# Designing a minibinder for an SH3b domain-containing protein

The target is an SH3b domain-containing protein from a Hyphomicrobiales bacterium.

Target sequence: MIRFFTYALFAAFVGMASPVFAAGEVTEGEPNSIEDLLGTSIADDTIEADVATTADDETKKILEIKKTGLPIPRFVSLKRNLVNVRTGPGETFGIMWTFTRRNLPVEIITEYDNWREIRDHFGEQGWVYGSLLSSERYALLNPWDDEGFFTMHKTRDENSNIVAKLEVGVLGQISECDGVWCQLTVETYKGYIKQEFLWGIYLGDNLK

Starting binder: MPKFVIGDPKVTPRVERDEDGNEVTILSGRITRVELDPDDPEEREVIEAIKRHARNGYASGKTTFEVIEEVRRRARR

Modelled complex:
Amino acid sequence: MIRFFTYALFAAFVGMASPVFAAGEVTEGEPNSIEDLLGTSIADDTIEADVATTADDETKKILEIKKTGLPIPRFVSLKRNLVNVRTGPGETFGIMWTFTRRNLPVEIITEYDNWREIRDHFGEQGWVYGSLLSSERYALLNPWDDEGFFTMHKTRDENSNIVAKLEVGVLGQISECDGVWCQLTVETYKGYIKQEFLWGIYLGDNLK
Amino acid sequence: MPKFVIGDPKVTPRVERDEDGNEVTILSGRITRVELDPDDPEEREVIEAIKRHARNGYASGKTTFEVIEEVRRRARR
Repeated sequence: MIRFFTYALFAAFVGMASPVFAAGEVTEGEPNSIEDLLGTSIADDTIEADVATTADDETKKILEIKKTGLPIPRFVSLKRNLVNVRTGPGETFGIMWTFTRRNLPVEIITEYDNWREIRDHFGEQGWVYGSLLSSERYALLNPWDDEGFFTMHKTRDENSNIVAKLEVGVLGQISECDGVWCQLTVETYKGYIKQEFLWGIYLGDNLK
Repeated sequence: MPKFVIGDPKVTPRVERDEDGNEVTILSGRITRVELDPDDPEEREVIEAIKRHARNGYASGKTTFEVIEEVRRRARR
């Protein structure tokens, strides 16, 4: 299960961050830059060993959530009806595909300058210019299946009245989520649907 | 070679009756990916129609799928 691998990210992220690639190659060129950015007195050879032990990555993620802006990864949406996705972070990189639907949710997984590496609901990755993305939250209904119906309820209760049934692939705007239910708006229809059926919100996450 | 992710900008509502005779609204939409060959004149026309439709903010009220089908229908003649 990919999400558990993301949360085992503390262990698997530790394993991935610990490989020679993360420790040996990333820090080789700029050890003093890390020291300057962090503003700490731990700028000696011990830092490399501490990075290898990996407690720092988990702590940084928690601190980012508590202290600074939005985390990576995070969901955003397309601001325009034509959005090119490129092989790299720059206009000189070739276009791999083009989105034609405004408001489609995408997941930012990396940032570089004004460019964002995104992942779409098909699992494809590429680079998008940051001004083409919006913090407005949208979700696709259960896009990992080919067909099906999912119930939108009047309240956060499976036994409450049905507002509508939504087919796979319906796009809606998220107004709030409590970790189990999201309030979704599709055209003039507004109601509650289980977060587990939505691509555009992490299971268990609150919104608003 | 160009790939496009296409979706209907407008949801299509319909009403059905459940087993108890109650009316239930069904909302439908579709998101798909297509590959179009710009070296094929018919597909090149589809590519340009998709871009024009999106650039115009869907002003005609047609879905992108309707636009594609209209281009393809003309080409079959």

All structures here, and all verdicts on whether binding rises, falls or holds, are computed rather than measured.

## K51Y and V71A

Suppose we swap K51Y and V71A into the starting binder. Is that an upgrade? Yes, a predicted upgrade, and this design becomes the reference. Lys51, on the binder's first helix, only grazes target Leu82, whereas Tyr51 rests against both Leu37 and Leu82. A ring plausibly suits these leucines better than a charge. Position 71 makes no lasting contact either way, though its contribution is not isolated.

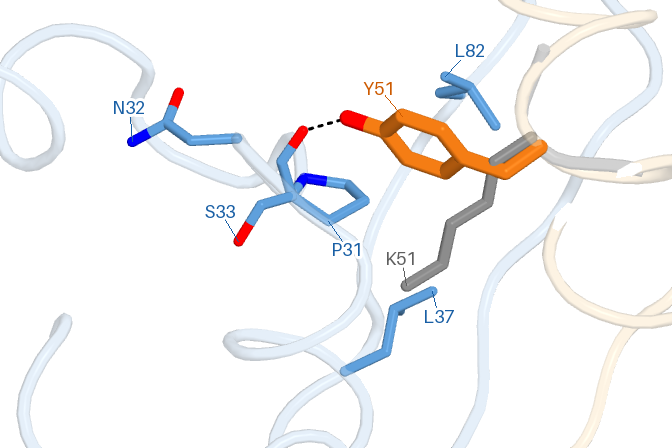
K51Y near target Leu37 and Leu82, with the old side chain gray, the new one orange and target residues blue. Each close-up shows one of several predicted models, with close polar atoms joined by dashes; the description keeps to bonds found in a majority of the models.

## E48R

Does E48R give the target a stronger partner than the reference? No, an equivalent one by prediction, so the reference stands. This helix position trades contact with target Ile34 for Leu38. Both glutamate and arginine can lay their carbon stems against such residues, which may explain why reversing the charge matters little.

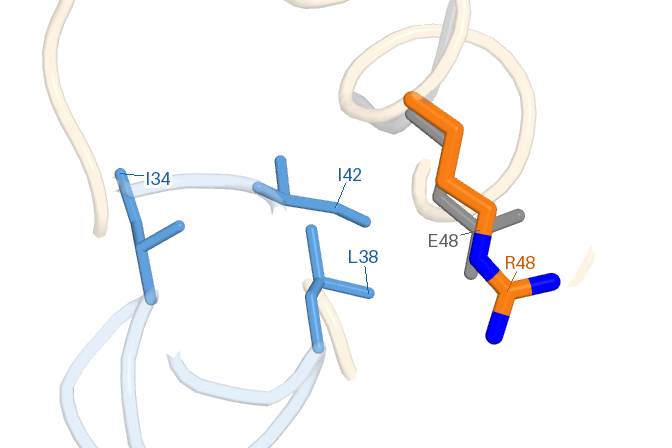
E48R near target Ile34, Leu38 and Ile42.

## F4W

What verdict describes the effect of F4W on binding? Decline, and the predicted drop is large. Phe4, on the binder's first strand, nestles against target Leu37, Thr98 and Thr100. Trp4 only brushes Trp97 and Thr98, the binder shifts, and its Val5 loses target Phe122. The larger ring probably does not fit.

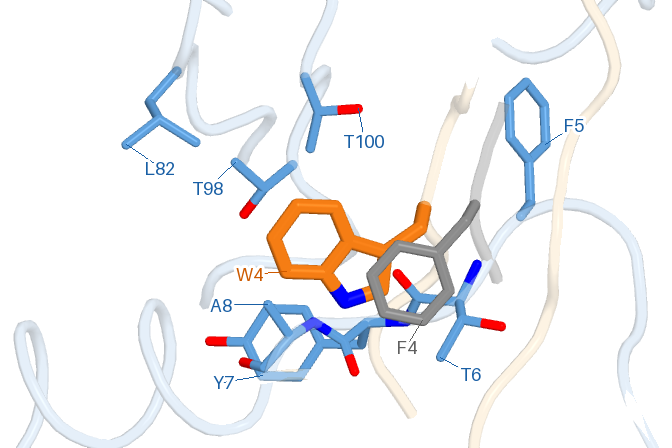
F4W with target Leu82, Thr98 and Thr100.

## F4T and L27I

Would swapping in F4T and L27I be an upgrade? No, a predicted downgrade. Thr4 keeps only a faint touch on target Thr98, and the binder again shifts. Ile27, on the third strand, retains the backbone hydrogen bonds to target Lys165 and Glu167 but loses Val186. Either mutation could be responsible, although position 4 now appears to disfavor both smaller and larger side chains.

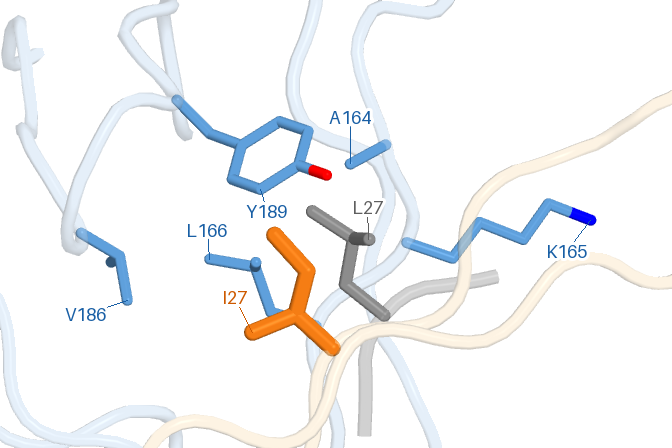
L27I among target Ala164, Leu166, Val186 and Tyr189.

## D8E and V24T

Do D8E and V24T make a stronger partner? No, a weaker one is predicted. The binder's loop residue 8 keeps its backbone hydrogen bond to target Arg101, and strand residue 24 still leans on target Lys165. The contacts do not explain the loss.

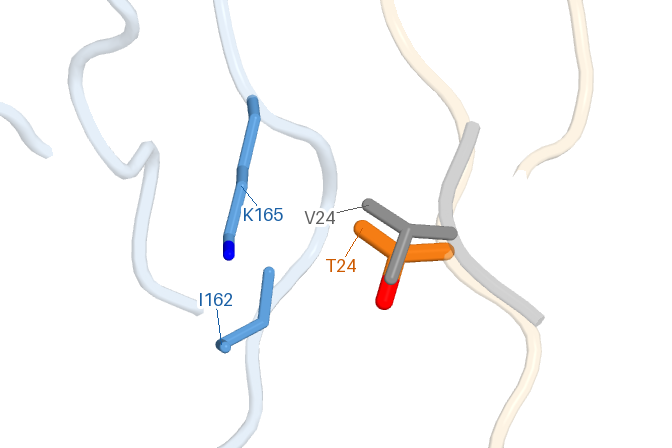
V24T beside target Ile162 and Lys165.

## I31V

What does I31V do to binding? Decline is the prediction. Ile31, on the third strand, sits against target Leu104. The smaller valine keeps that contact, adds His121 and Leu140, and forms a backbone hydrogen bond with Gly169, while binder Arg33 loses target Glu124. More contacts need not mean a better design, and these offer no clear explanation.

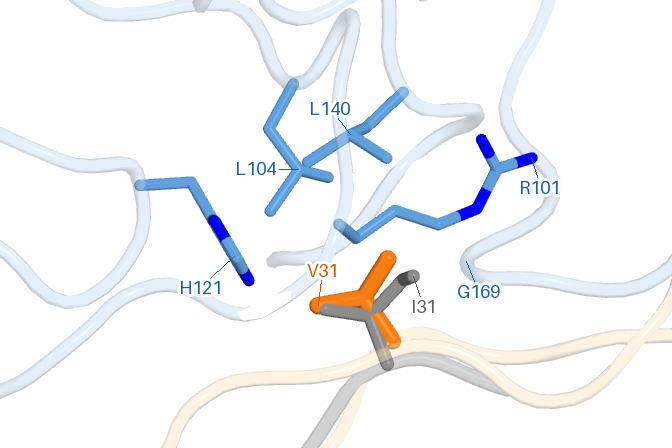
I31V near target Leu104, His121, Leu140 and Gly169.

## V5Q and T32R

Suppose we introduce V5Q and T32R. Is that an upgrade? No, the model predicts a downgrade. Val5 pairs its backbone with target Thr98 and Thr100 and lies against Phe99 and Phe122. Gln5 loses these interactions, and the binder shifts. Position 32 gives up only a glancing contact with target Phe122. Putting a polar group beside two phenylalanines is the likelier cause, though it is not tested alone.

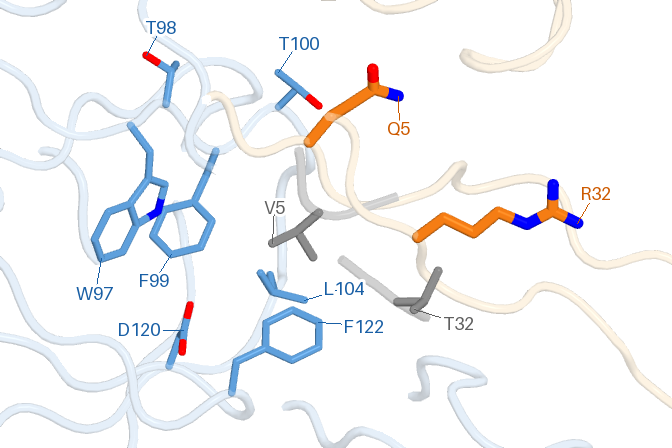
V5Q and T32R near target Thr98, Phe99, Thr100 and Phe122.

## R14M and I31M

Would R14M with I31M offer a stronger partner? No, one predicted to be far weaker. Arg14, on the second strand, forms a salt bridge with target Glu167 that uncharged methionine cannot replace. Met31 reaches target Arg101 and His121 as well as Leu104, and the binder moves. The lost charge pair may matter, but so may the longer side chain at 31.

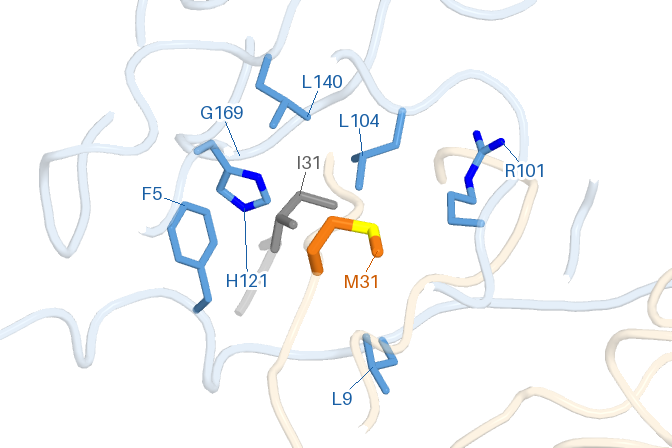
I31M near target Arg101, Leu104 and His121.

## G29Q

Which word sums up the effect of G29Q? Improvement, as predicted binding goes, and this becomes the reference. Gly29, on the third strand, only skims target residues 167 to 170. Glutamine lies against Val170 and hydrogen bonds to the backbone of Leu171. It seems to fill unused space while giving its amide a partner.

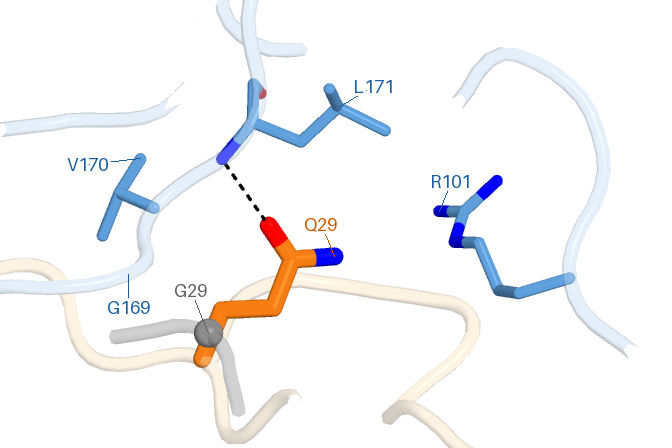
G29Q beside target Gly169, Val170 and Leu171.

## L27F and Y51R

Is swapping in L27F and Y51R an upgrade? No, a computed downgrade. Phe27 keeps leucine's contacts and adds target Glu187, but neighboring binder Ser28 loses its hydrogen bond to target Glu167. Arg51 scarcely reaches target Leu82, on which tyrosine rested. This echoes the original lysine, although crowding at 27 could also contribute.

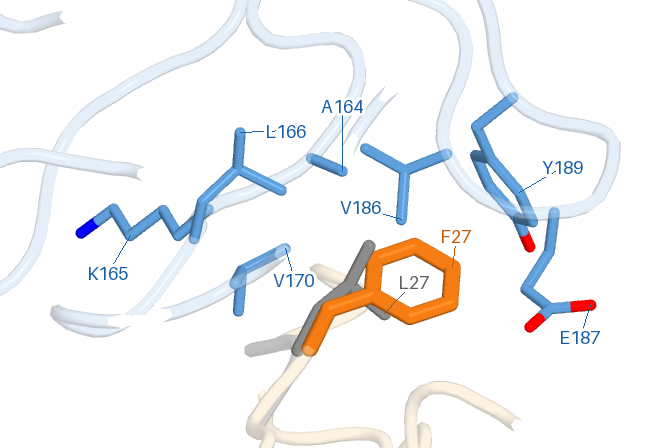
L27F among target Leu166, Val186, Glu187 and Tyr189.

## P2V and Y51F

Do P2V and Y51F give the target a stronger partner? Yes, a stronger one by prediction, and both carry into the new reference. Position 2, on the first strand, stays at the fringe near target Leu37. Tyr51 rests only on Leu82, whereas Phe51 also meets target Pro31, Asn32, Ser33, Ile34 and Leu37. Shedding the hydroxyl may let the ring settle in, but valine could share the credit.

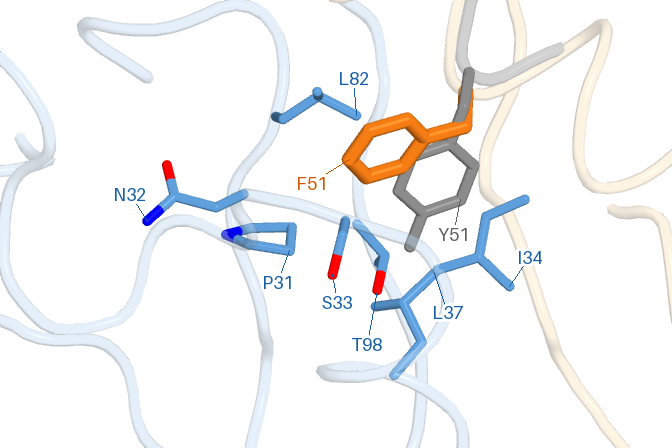
Y51F among target Pro31, Asn32, Ser33, Ile34, Leu37 and Leu82.

## D8S and F51R

What is the verdict on D8S with F51R? Decline, according to the model. Ser8 preserves the backbone hydrogen bond to target Arg101. Arg51 gives up the ring's whole patch except for a light touch on target Leu82. Both arginine designs at 51 fare worse, suggesting that a positive charge suits this site poorly, though each carries a second mutation.

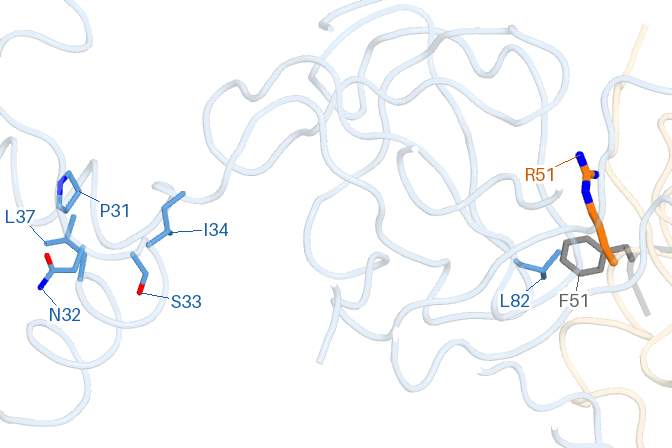
F51R near target Ile34, Leu37 and Leu82.

## K10E and I47L

Suppose we try K10E and I47L. Is that an upgrade? No, more of a wash in predicted binding, so neither is kept. Binder loop residue 10 goes from grazing target Glu187 to placing a like charge near it, with no evident net cost. On the helix, Leu47 covers target Ile34 as isoleucine did, in keeping with their similar size and hydrophobicity.

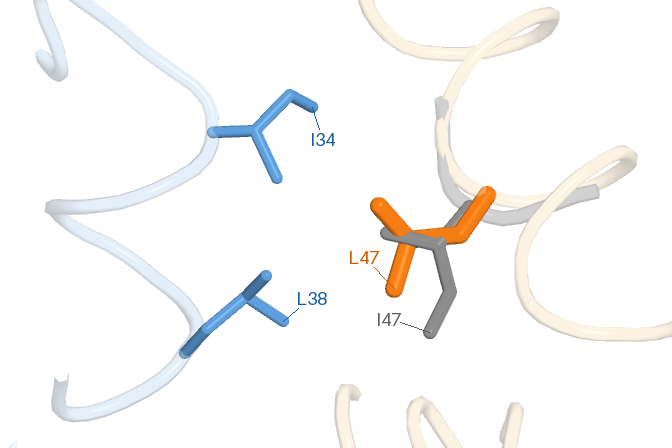
I47L beside target Ile34 and Leu38.

## P9T and T25I

Would P9T with T25I make a stronger partner? No, an equivalent one is predicted, and the reference stays. Binder loop residue 9 still bonds to target Arg101 through its backbone. Strand residue 25 keeps target Lys165 and Tyr189 and adds Ala164. Both positions hydrogen bond through the main chain, which may explain their tolerance.

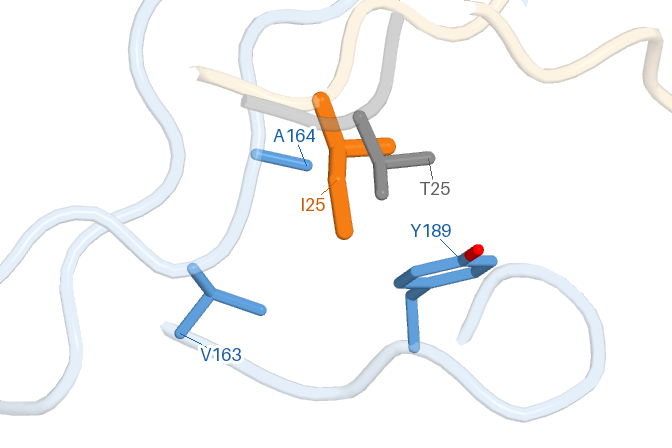
T25I near target Val163, Ala164 and Tyr189.

## T25E and F51Y

What change in binding follows T25E and F51Y? None is predicted, and the reference holds. Glu25 adds a hydrogen bond to target Tyr189, while Tyr51 retreats to target Leu82 alone. A gain may offset a loss, or the two rings may differ less than their contacts suggest.

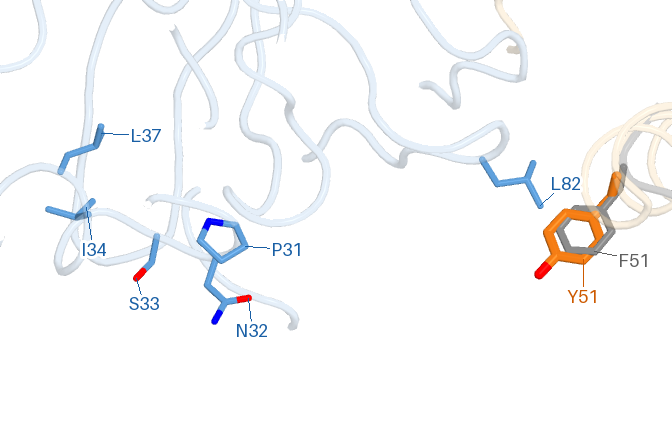
F51Y near target Ile34, Leu37 and Leu82.

## I31V

Suppose I31V goes into the current reference. Is that an upgrade? No, a predicted wash, and Ile31 stays. Valine keeps target Leu104 and adds His121. The same mutation fared worse before Val2, Gln29 and Phe51 arrived, so its effect appears to depend on the rest of the binder.

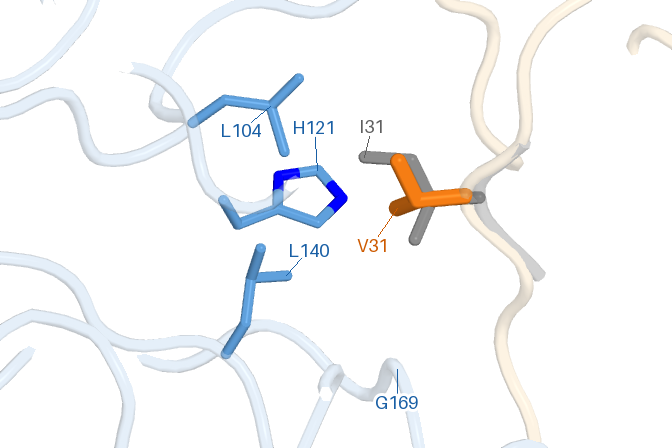
I31V near target Leu104, His121, Leu140 and Gly169.

## The best design and what the target wants

The best design carries P2V, G29Q, K51F and V71A relative to the start. It is predicted to bind far better, with a confidently modelled interface.

Final binder: MVKFVIGDPKVTPRVERDEDGNEVTILSQRITRVELDPDDPEEREVIEAIFRHARNGYASGKTTFEVIEEARRRARR

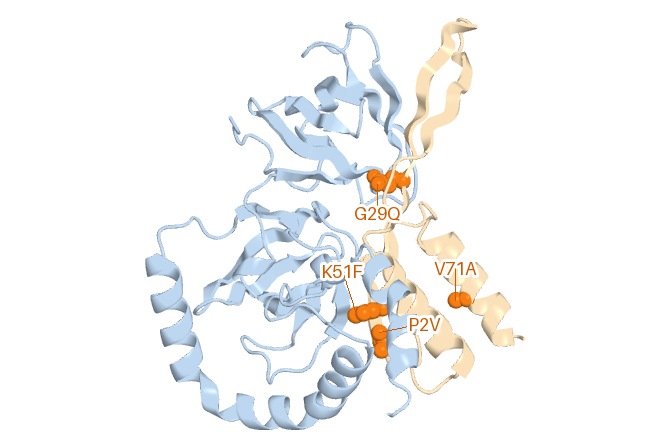
The final complex, with the target pale blue, the binder pale orange and side chains that differ from the start as orange spheres.

The predictions favor a binder that pairs with two target strands: binder residues 3 and 5 with target Thr98 and Thr100, and residues 25 and 27 with target Lys165 and Glu167. Phe4 is the preferred fit beside target Leu37, and Val5 supplies a compact hydrophobic group against Phe99 and Phe122. Designs do best keeping Leu27 against target Leu166 and Val186, Ile31 against Leu104, and Arg14 paired with Glu167.

Two further positions reward a suitable side chain: glutamine at 29, reaching the backbone of target Leu171, and an aromatic ring at 51, with phenylalanine making the broadest contact around target Leu37 and Leu82. Binder positions 9, 10, 25, 47 and 48 appear more forgiving.

The predictions argue against resizing Phe4, making position 5 polar, removing the charge at 14 or putting a positive charge at 51. Of these, only the enlargement of Phe4 is tested alone, so the others remain inferences from paired mutations.